Minibinder mutants against a cyclophilin-like domain-containing protein

The target was a cyclophilin-like domain-containing protein, possibly one domain of a longer chain: MASYKFFKGLVSLYVLFSVTSASYAIKPQGKNQQRGSMMKIRIDIDGTQQPLFATLAMSPTVEDFAKQLPLTLMLKDYDSTEKIADLPTKLTTQNAPHGYTGNAGDLTYYAPWGNLAFFYKDSHVGYANGLIFLGKLDAIPQAFKQKQQIKISISQIK
The starting binder, a 90-residue helical minibinder and the first template, was: MSEAMRRAIERLSEAAELEFEAAIEESGSEEGARQLRRALRRVEELIERIAEADDPREEIRELREQLKESGLMTYGLKRAVDELEEAAEQ

This is the structural model for those sequences.
Amino acid sequence: MASYKFFKGLVSLYVLFSVTSASYAIKPQGKNQQRGSMMKIRIDIDGTQQPLFATLAMSPTVEDFAKQLPLTLMLKDYDSTEKIADLPTKLTTQNAPHGYTGNAGDLTYYAPWGNLAFFYKDSHVGYANGLIFLGKLDAIPQAFKQKQQIKISISQIK
Amino acid sequence: MSEAMRRAIERLSEAAELEFEAAIEESGSEEGARQLRRALRRVEELIERIAEADDPREEIRELREQLKESGLMTYGLKRAVDELEEAAEQ
């Protein structure tokens, strides 16, 4: 009973995503990382002295993410391939591609549930509807492979 | 039922409707669409049974099998089922 009402609401949301997907066919390629501006972030991992760095490709989604920085998040493991944490506020999906395949070293955002996902191994499932690429980690910290929960702090550089 | 279970069931219901509707829309045949609609009805029935069960672990196992057989163990549905299973274990 309740699922049918949620279903109709979700279908409306899905239609909005479909319209958004069509609209980006007019703009430059979704991967403008090498030609567009980039944003660098610093990630401090509790219990380690070496910071982690990532380079993000500017997009409406990344701009929204930057507005929430600095952040402190508790990451938890999922599927032995990624570390995840919910963001305080969902990000815009304006101009985002329909989905993405998470690979080792990717920093991504899963729009349906509003979480960051740090892939330290390739996704077991592959292509995911609603997964949005944000950028690349400079390195995969060993802590991501060894710990179930990790506290991090994220800040923008420059 | 616990709050974690309620939330997991809601996320599962939302993911199932979204992913099955997408698959139905992308289906290239009426037979494929019918099979997907039947599978969605079975998933919805299992969700209702999970919500009513004191110990839903068997129903969750059946749900996982149904999703695999339907070819719809997608990223979103896998996460939803995994979260549901975790909530059921307390």
Both the complex structures and the binding outcomes described here were computed, not measured.

The first mutant carried E14I/E17F, two replacements on helix 1 of the binder. As far as binding the target went, the pair was predicted to be neutral, and the template stayed as it was. Neither glutamate had a steady contact with the target, and neither did the new isoleucine or phenylalanine. The binder's pose shifted, but two greasy side chains without a partner probably had little to offer.

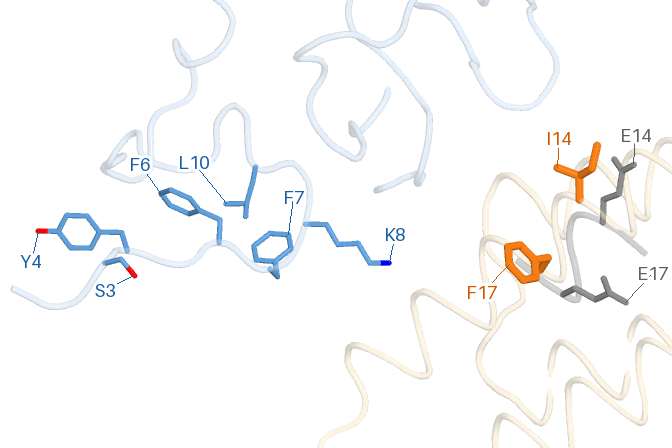
E14I/E17F, with the old side chains in gray, the new ones in orange and target residues including Y4, F6, F7 and L10 in blue. Here and below, any dashes link polar atoms that lie close in one sampled model; the text counts only contacts that most of the models share.

The next mutant was S13L/A80S, one replacement on helix 1 and one on helix 4. It was predicted to be less sticky toward the target than the template, and was dropped. S13 had touched nothing, and L13 only grazed V11 of the target. A80 had packed against the target's W113, a contact that S80 reduced to a light touch. The shifted pose also brought the binder's E48 against the target's Y4. A polar serine probably suited the W113 ring less well than alanine, though the pair was not separated.

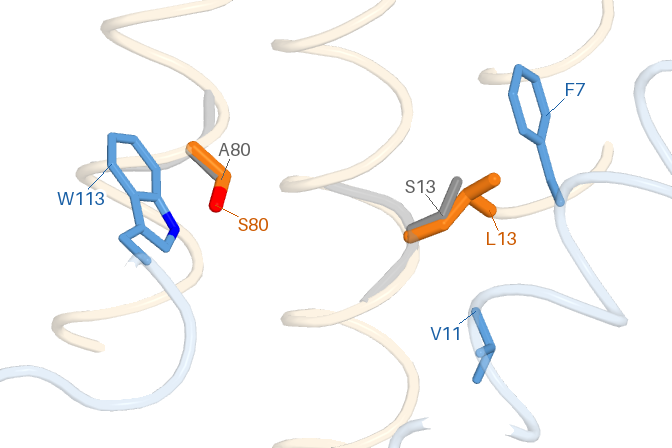
S13L/A80S, with the old binder laid onto the new pose and the target's F7, V11 and W113 drawn.

E14I was then made alone on helix 1. The predicted affinity of this mutant, set against the template, came out ahead, and it became the new template. E14 had met nothing on the target, while I14 lightly touched P112 and W113 in a target loop. The pose shifted, and the backbone of the binder's R11 gained a hydrogen bond to W113. A nonpolar side chain probably fits this proline and tryptophan better than a charged one. Since E14I/E17F had been neutral, E17F may have offset the benefit.

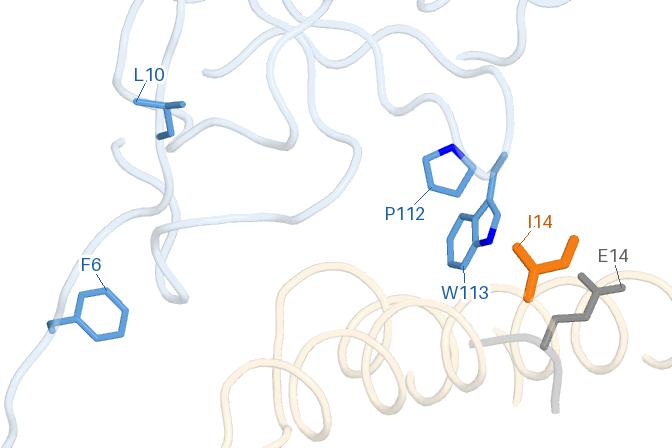
E14I, shown with the target's F6, L10, P112 and W113.

I14V/R79K trimmed the new isoleucine and altered helix 4. With both replacements made, binding was predicted to be poorer, and the template was kept. V14 still grazed P112 but no longer reached W113. R79 had hydrogen-bonded to N115 and packed on Y78, I84 and W113 of the target. K79 lost the N115 bond and the I84 contact, though it picked up Y110, and its backbone bond to Y78 remained. The R11 backbone bond to W113 also disappeared. Lost polar and nonpolar contacts together probably explain the drop.

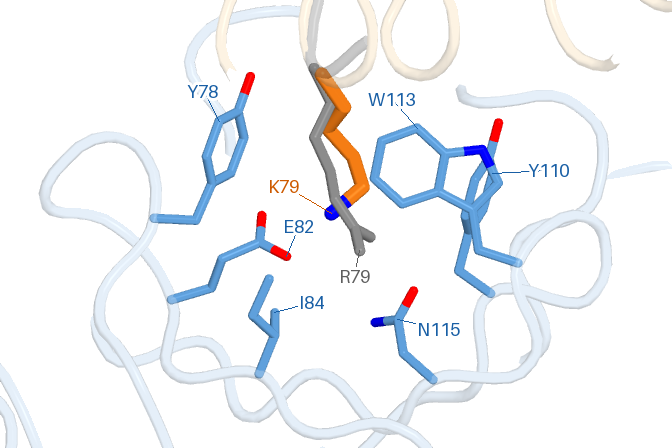
R79K, with the old binder laid onto the new pose and target residues including Y78, I84, W113 and N115 drawn.

A80V/E83M changed two helix 4 positions. Relative to the template, the pair was predicted to be strongly detrimental to binding the target, and it was not carried forward. V80 still packed on W113, as A80 had. E83 had lightly touched the target's K76, I84 and W113, whereas M83 touched only W113. Losing a negative charge near K76 may have hurt, but these small contact changes do not account for so large a loss.

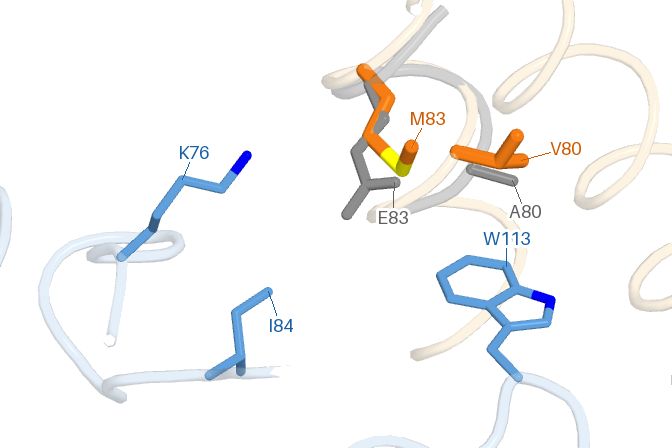
A80V/E83M, shown with the target's K76, I84 and W113.

R7F/R11Y replaced two helix 1 arginines. As far as binding the target went, the prediction was heavily detrimental, and the template stood. Both arginines had formed salt bridges with the target's D86, and R11 had also hydrogen-bonded with W113 and packed on it. F7 packed on W113, while Y11 packed on P112 and W113 and hydrogen-bonded to Y110. Neither could replace the charge pairing with D86, the likeliest reason for the loss. In the shifted pose, the K78 bond to Y78 and the A80 contact with W113 were gone too.

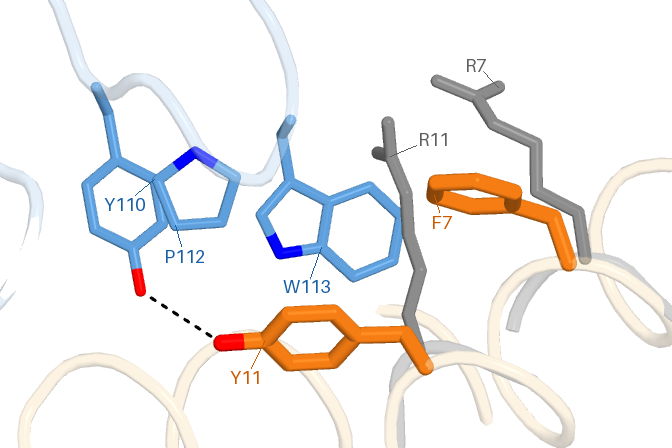
R7F/R11Y, with the old binder laid onto the new pose and the target's Y110, P112 and W113 drawn.

L18F/Y75L paired a helix 1 replacement with one on helix 4. The mutant was predicted to be far less sticky toward the target, and the template remained. F18 kept L18's packing on P112 and N129 and added G130. Y75 had hydrogen-bonded to the target's E82 and packed on E82, Y110, F119, V125 and A128. L75 kept only V125 and A128 from that set and added L131. Leucine cannot hydrogen-bond through its side chain, so losing the E82 bond probably mattered. New contacts from A15 to W113 and from E19 to Y110 did not compensate.

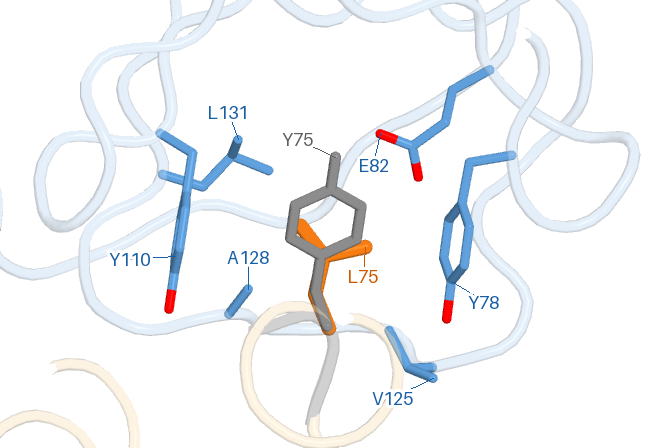
Y75L, with the old binder laid onto the new pose and target residues including E82, Y110, V125 and A128 drawn.

R79V/D82Y altered two neighboring contact positions on helix 4. The predicted affinity, set against the template, came out far behind, and the mutant was dropped. V79 still packed on Y78, I84 and W113 but lost both the N115 bond and the backbone bond to Y78. Y82 packed on Y78 without D82's hydrogen bond to it. K78 lost its bond to Y78 as well, while E83 gained one and E19 packed on N129. The net loss of polar contacts is a plausible cause, shared between the two replacements.

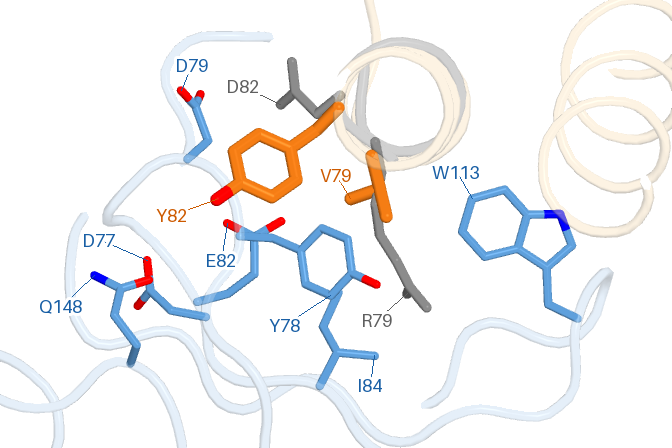
R79V/D82Y, with the old binder laid onto the new pose and target residues including Y78, D79, I84 and W113 drawn.

L18F was next made alone on helix 1. With this replacement, binding was predicted to be comparable, and the template did not change. F18 again packed on P112 and N129 and added G130, and in the shifted pose I14 and A15 packed on W113. The contacts do not show why these additions brought no gain. The result does suggest that Y75L was the costly half of L18F/Y75L.

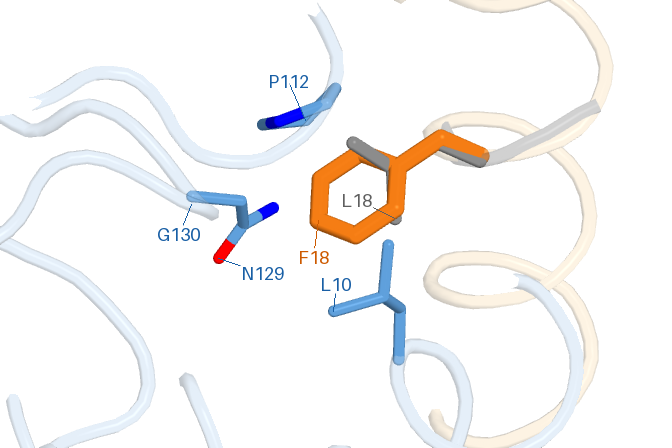
L18F, with the old binder laid onto the new pose and the target's L10, P112, N129 and G130 drawn.

R11Y/L18A changed two helix 1 contacts. Relative to the template, it was predicted to be strongly detrimental to binding the target, and was rejected. Y11 packed on P112 but lost the D86 salt bridge and every W113 contact. A18 left P112 and N129 and packed on V15 instead. K78 again lost its bond to Y78, while I14 reached V11 and E44 formed a salt bridge with K8. An uncharged tyrosine and a much smaller alanine probably both gave up useful contacts.

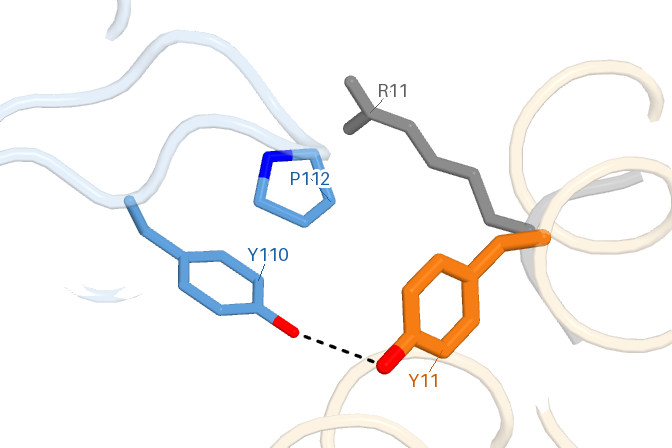
R11Y, with the old binder laid onto the new pose and the target's Y110 and P112 drawn.

R11K/D82E kept the charge at both positions, one on helix 1 and one on helix 4. As far as binding the target went, it was still predicted to be heavily detrimental, and the template held. K11 kept its packing and backbone bond at W113 but lost the D86 salt bridge and the side-chain bond to W113's backbone. E82 kept D82's hydrogen bond and packing at Y78. The loss at R11 is therefore the more visible one, though the longer E82 cannot be cleared.

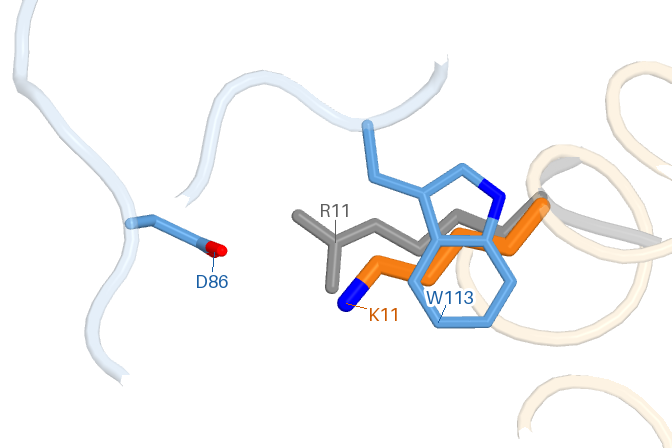
R11K, with the old binder laid onto the new pose and the target's D86 and W113 drawn.

R7N/R11M replaced both helix 1 arginines with uncharged residues. The mutant was predicted to be far less sticky toward the target, and was dropped. N7 had no steady contact, and M11 only packed on W113, so both salt bridges to D86 were gone. E83 gained a salt bridge with the target's K76, which did not make up for them. Missing positive charge opposite D86 is the likely reason.

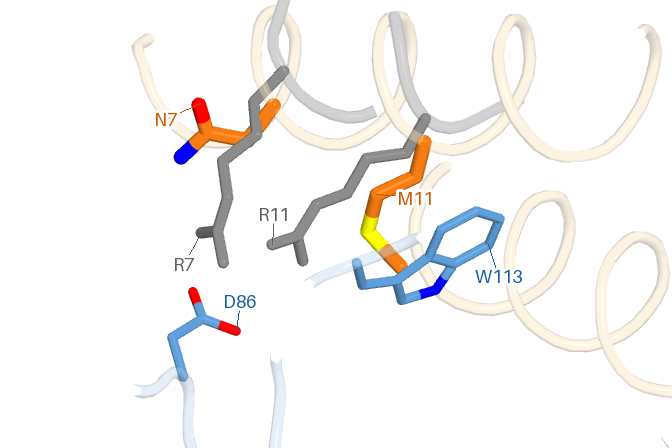
R7N/R11M, shown with the target's D86 and W113.

R7K/A22I altered two more helix 1 positions. The predicted affinity, set against the template, came out ahead, and the mutant became the new template. K7 preserved the salt bridge with D86. A22 had only grazed N129, while I22 packed on it. The larger side chain's fuller contact may explain the gain, but the replacements were not tested apart.

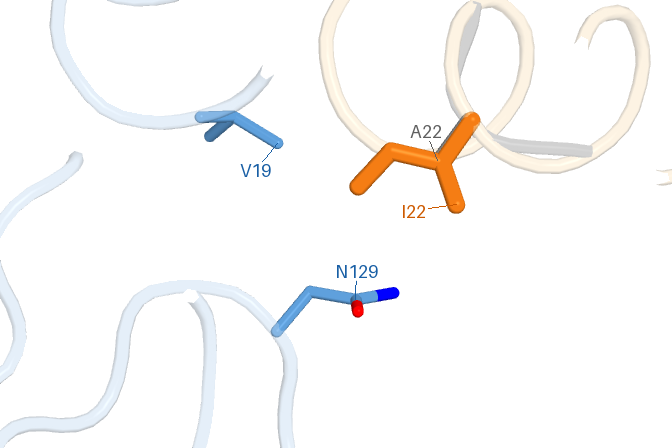
A22I, with the old binder laid onto the new pose and the target's V19 and N129 drawn.

R11D/Y75W touched both helices. With these replacements, binding was predicted to be much poorer, and the template stayed. The model gave no reliable placement for either new side chain, so their contacts cannot be read. Putting a negative charge where R11 had paired with D86 would be expected to repel, and Y75's bond to E82 was also at stake.

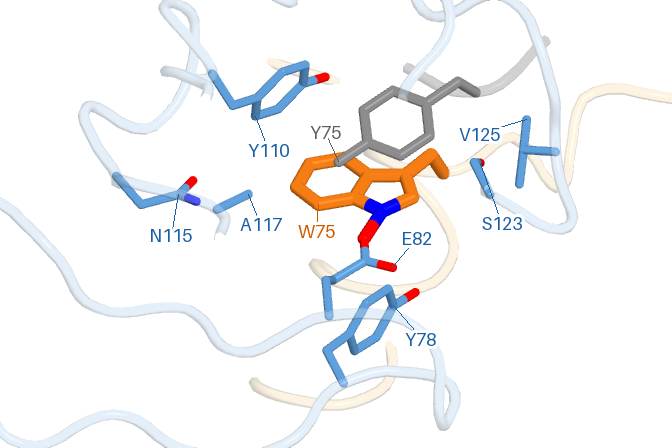
Y75W, shown with target residues including E82, Y110, S123 and V125.

R79L/A80V changed adjacent helix 4 residues. Relative to the template, it was predicted to be strongly detrimental to binding the target, and was not kept. L79 packed on Y78 and W113 as R79 had, and its backbone bonded to Y78, but the N115 hydrogen bond was lost. V80 still packed on W113. The R11 backbone bond to W113 vanished in the shifted pose. Leucine's lack of a polar side-chain group probably contributed.

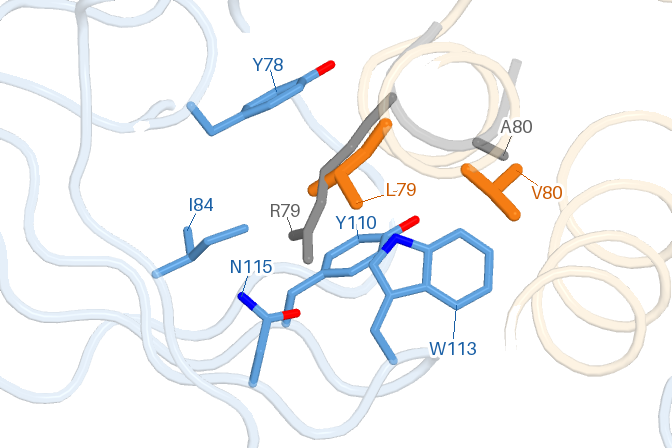
R79L/A80V, shown with target residues including Y78, W113 and N115.

R79Y/A80V put an aromatic residue at the same position. As far as binding the target went, this too was predicted to be heavily detrimental, and the template was unchanged. Y79 packed on Y78, I84 and W113, and its backbone bonded to Y78, but the N115 bond was again missing. R11 lost both hydrogen bonds with W113. New contacts from A15 to W113 and from E83 to K76 did not rescue the mutant. More packing was probably no substitute for the lost polar contacts.

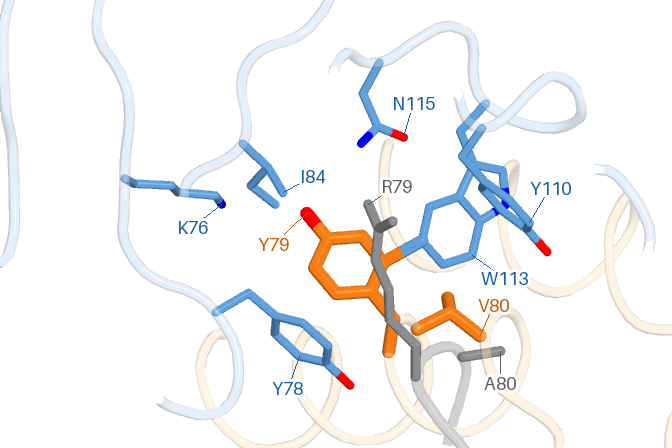
R79Y/A80V, shown with target residues including K76, Y78, I84 and N115.

E83K was a single replacement on helix 4. The mutant was predicted to be far less sticky toward the target, and was dropped. E83 had lightly touched K76, I84 and W113, while K83 only brushed D77. Placing a positive charge near the target's K76 was probably unfavorable, although such light contacts explain the size of the loss only in part.

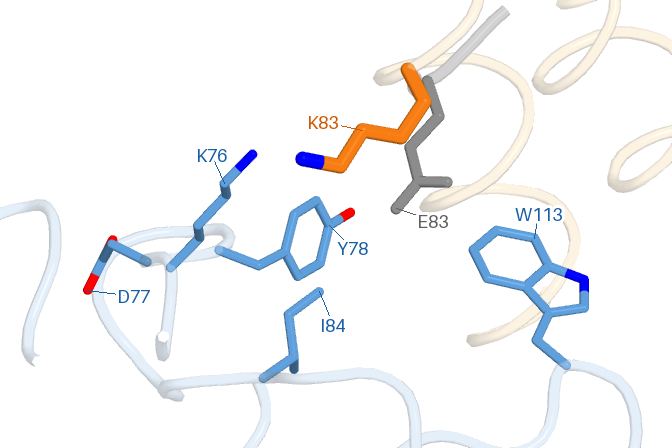
E83K, shown with the target's K76, D77, Y78, I84 and W113.

L18F/L72M brought back phenylalanine on helix 1 and altered a binder loop. The predicted affinity, set against the template, came out ahead, and the mutant was carried forward. L18 had only grazed P112 and N129 in this template, while F18 packed on both and on G130. Neither L72 nor M72 had a steady target contact. The broader F18 packing may have helped, but L18F alone had been neutral on an earlier template, so the credit stays open.

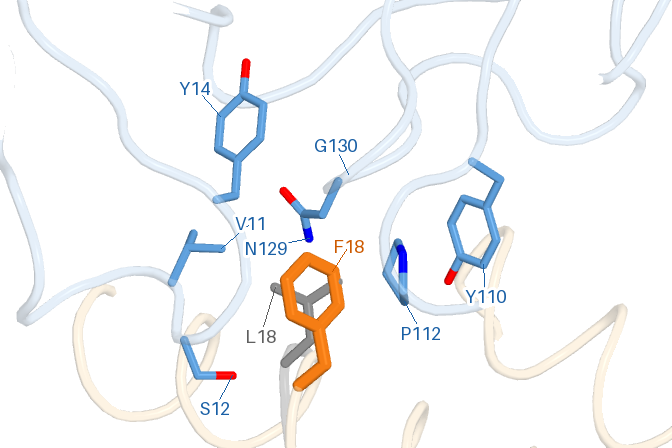
L18F, shown with target residues including Y14, P112, N129 and G130.

This L18F/L72M mutant was the best design overall, predicted to bind far better than the starting binder. It combined E14I, R7K, A22I, L18F and L72M: MSEAMRKAIERLSIAAEFEFEIAIEESGSEEGARQLRRALRRVEELIERIAEADDPREEIRELREQLKESGMMTYGLKRAVDELEEAAEQ

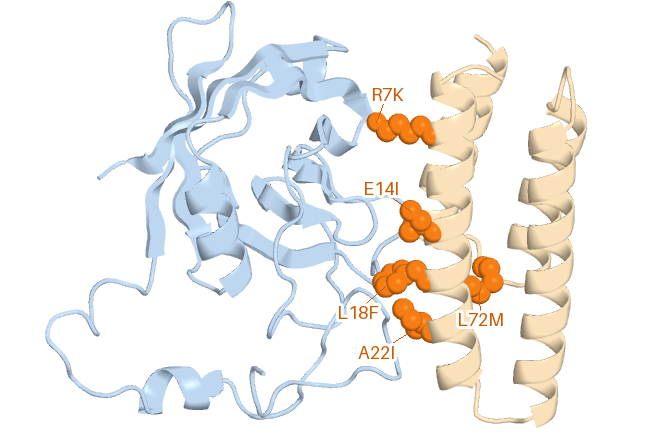
The whole final complex, with the target in pale blue, the binder in pale orange and the side chains that differ from the start as orange spheres.

For this target, the predictions favor a binder with positive charge on helix 1 facing D86. Lysine served at position 7, but arginine looked best at 11, where tyrosine, lysine, methionine and aspartate all accompanied large losses, always alongside another replacement. Next to these, nonpolar side chains suit the loop around P112, W113 and N129: isoleucine at 14, probably isoleucine at 22 and perhaps phenylalanine at 18. On helix 4, the predictions favor keeping Y75, which combines packing with a bond to E82, and R79, which reaches N115 as well as Y78 and W113. Every replacement of R79 came with a loss, though never alone. D82 and A80 are also best left in place, with the same reservation, and K78 is worth keeping for its contacts with Y78 and D79, though it was never replaced. At 83, a positive charge is the clearest thing to avoid. More generally, the predictions warn against trading charged or hydrogen-bonding contacts for packing alone.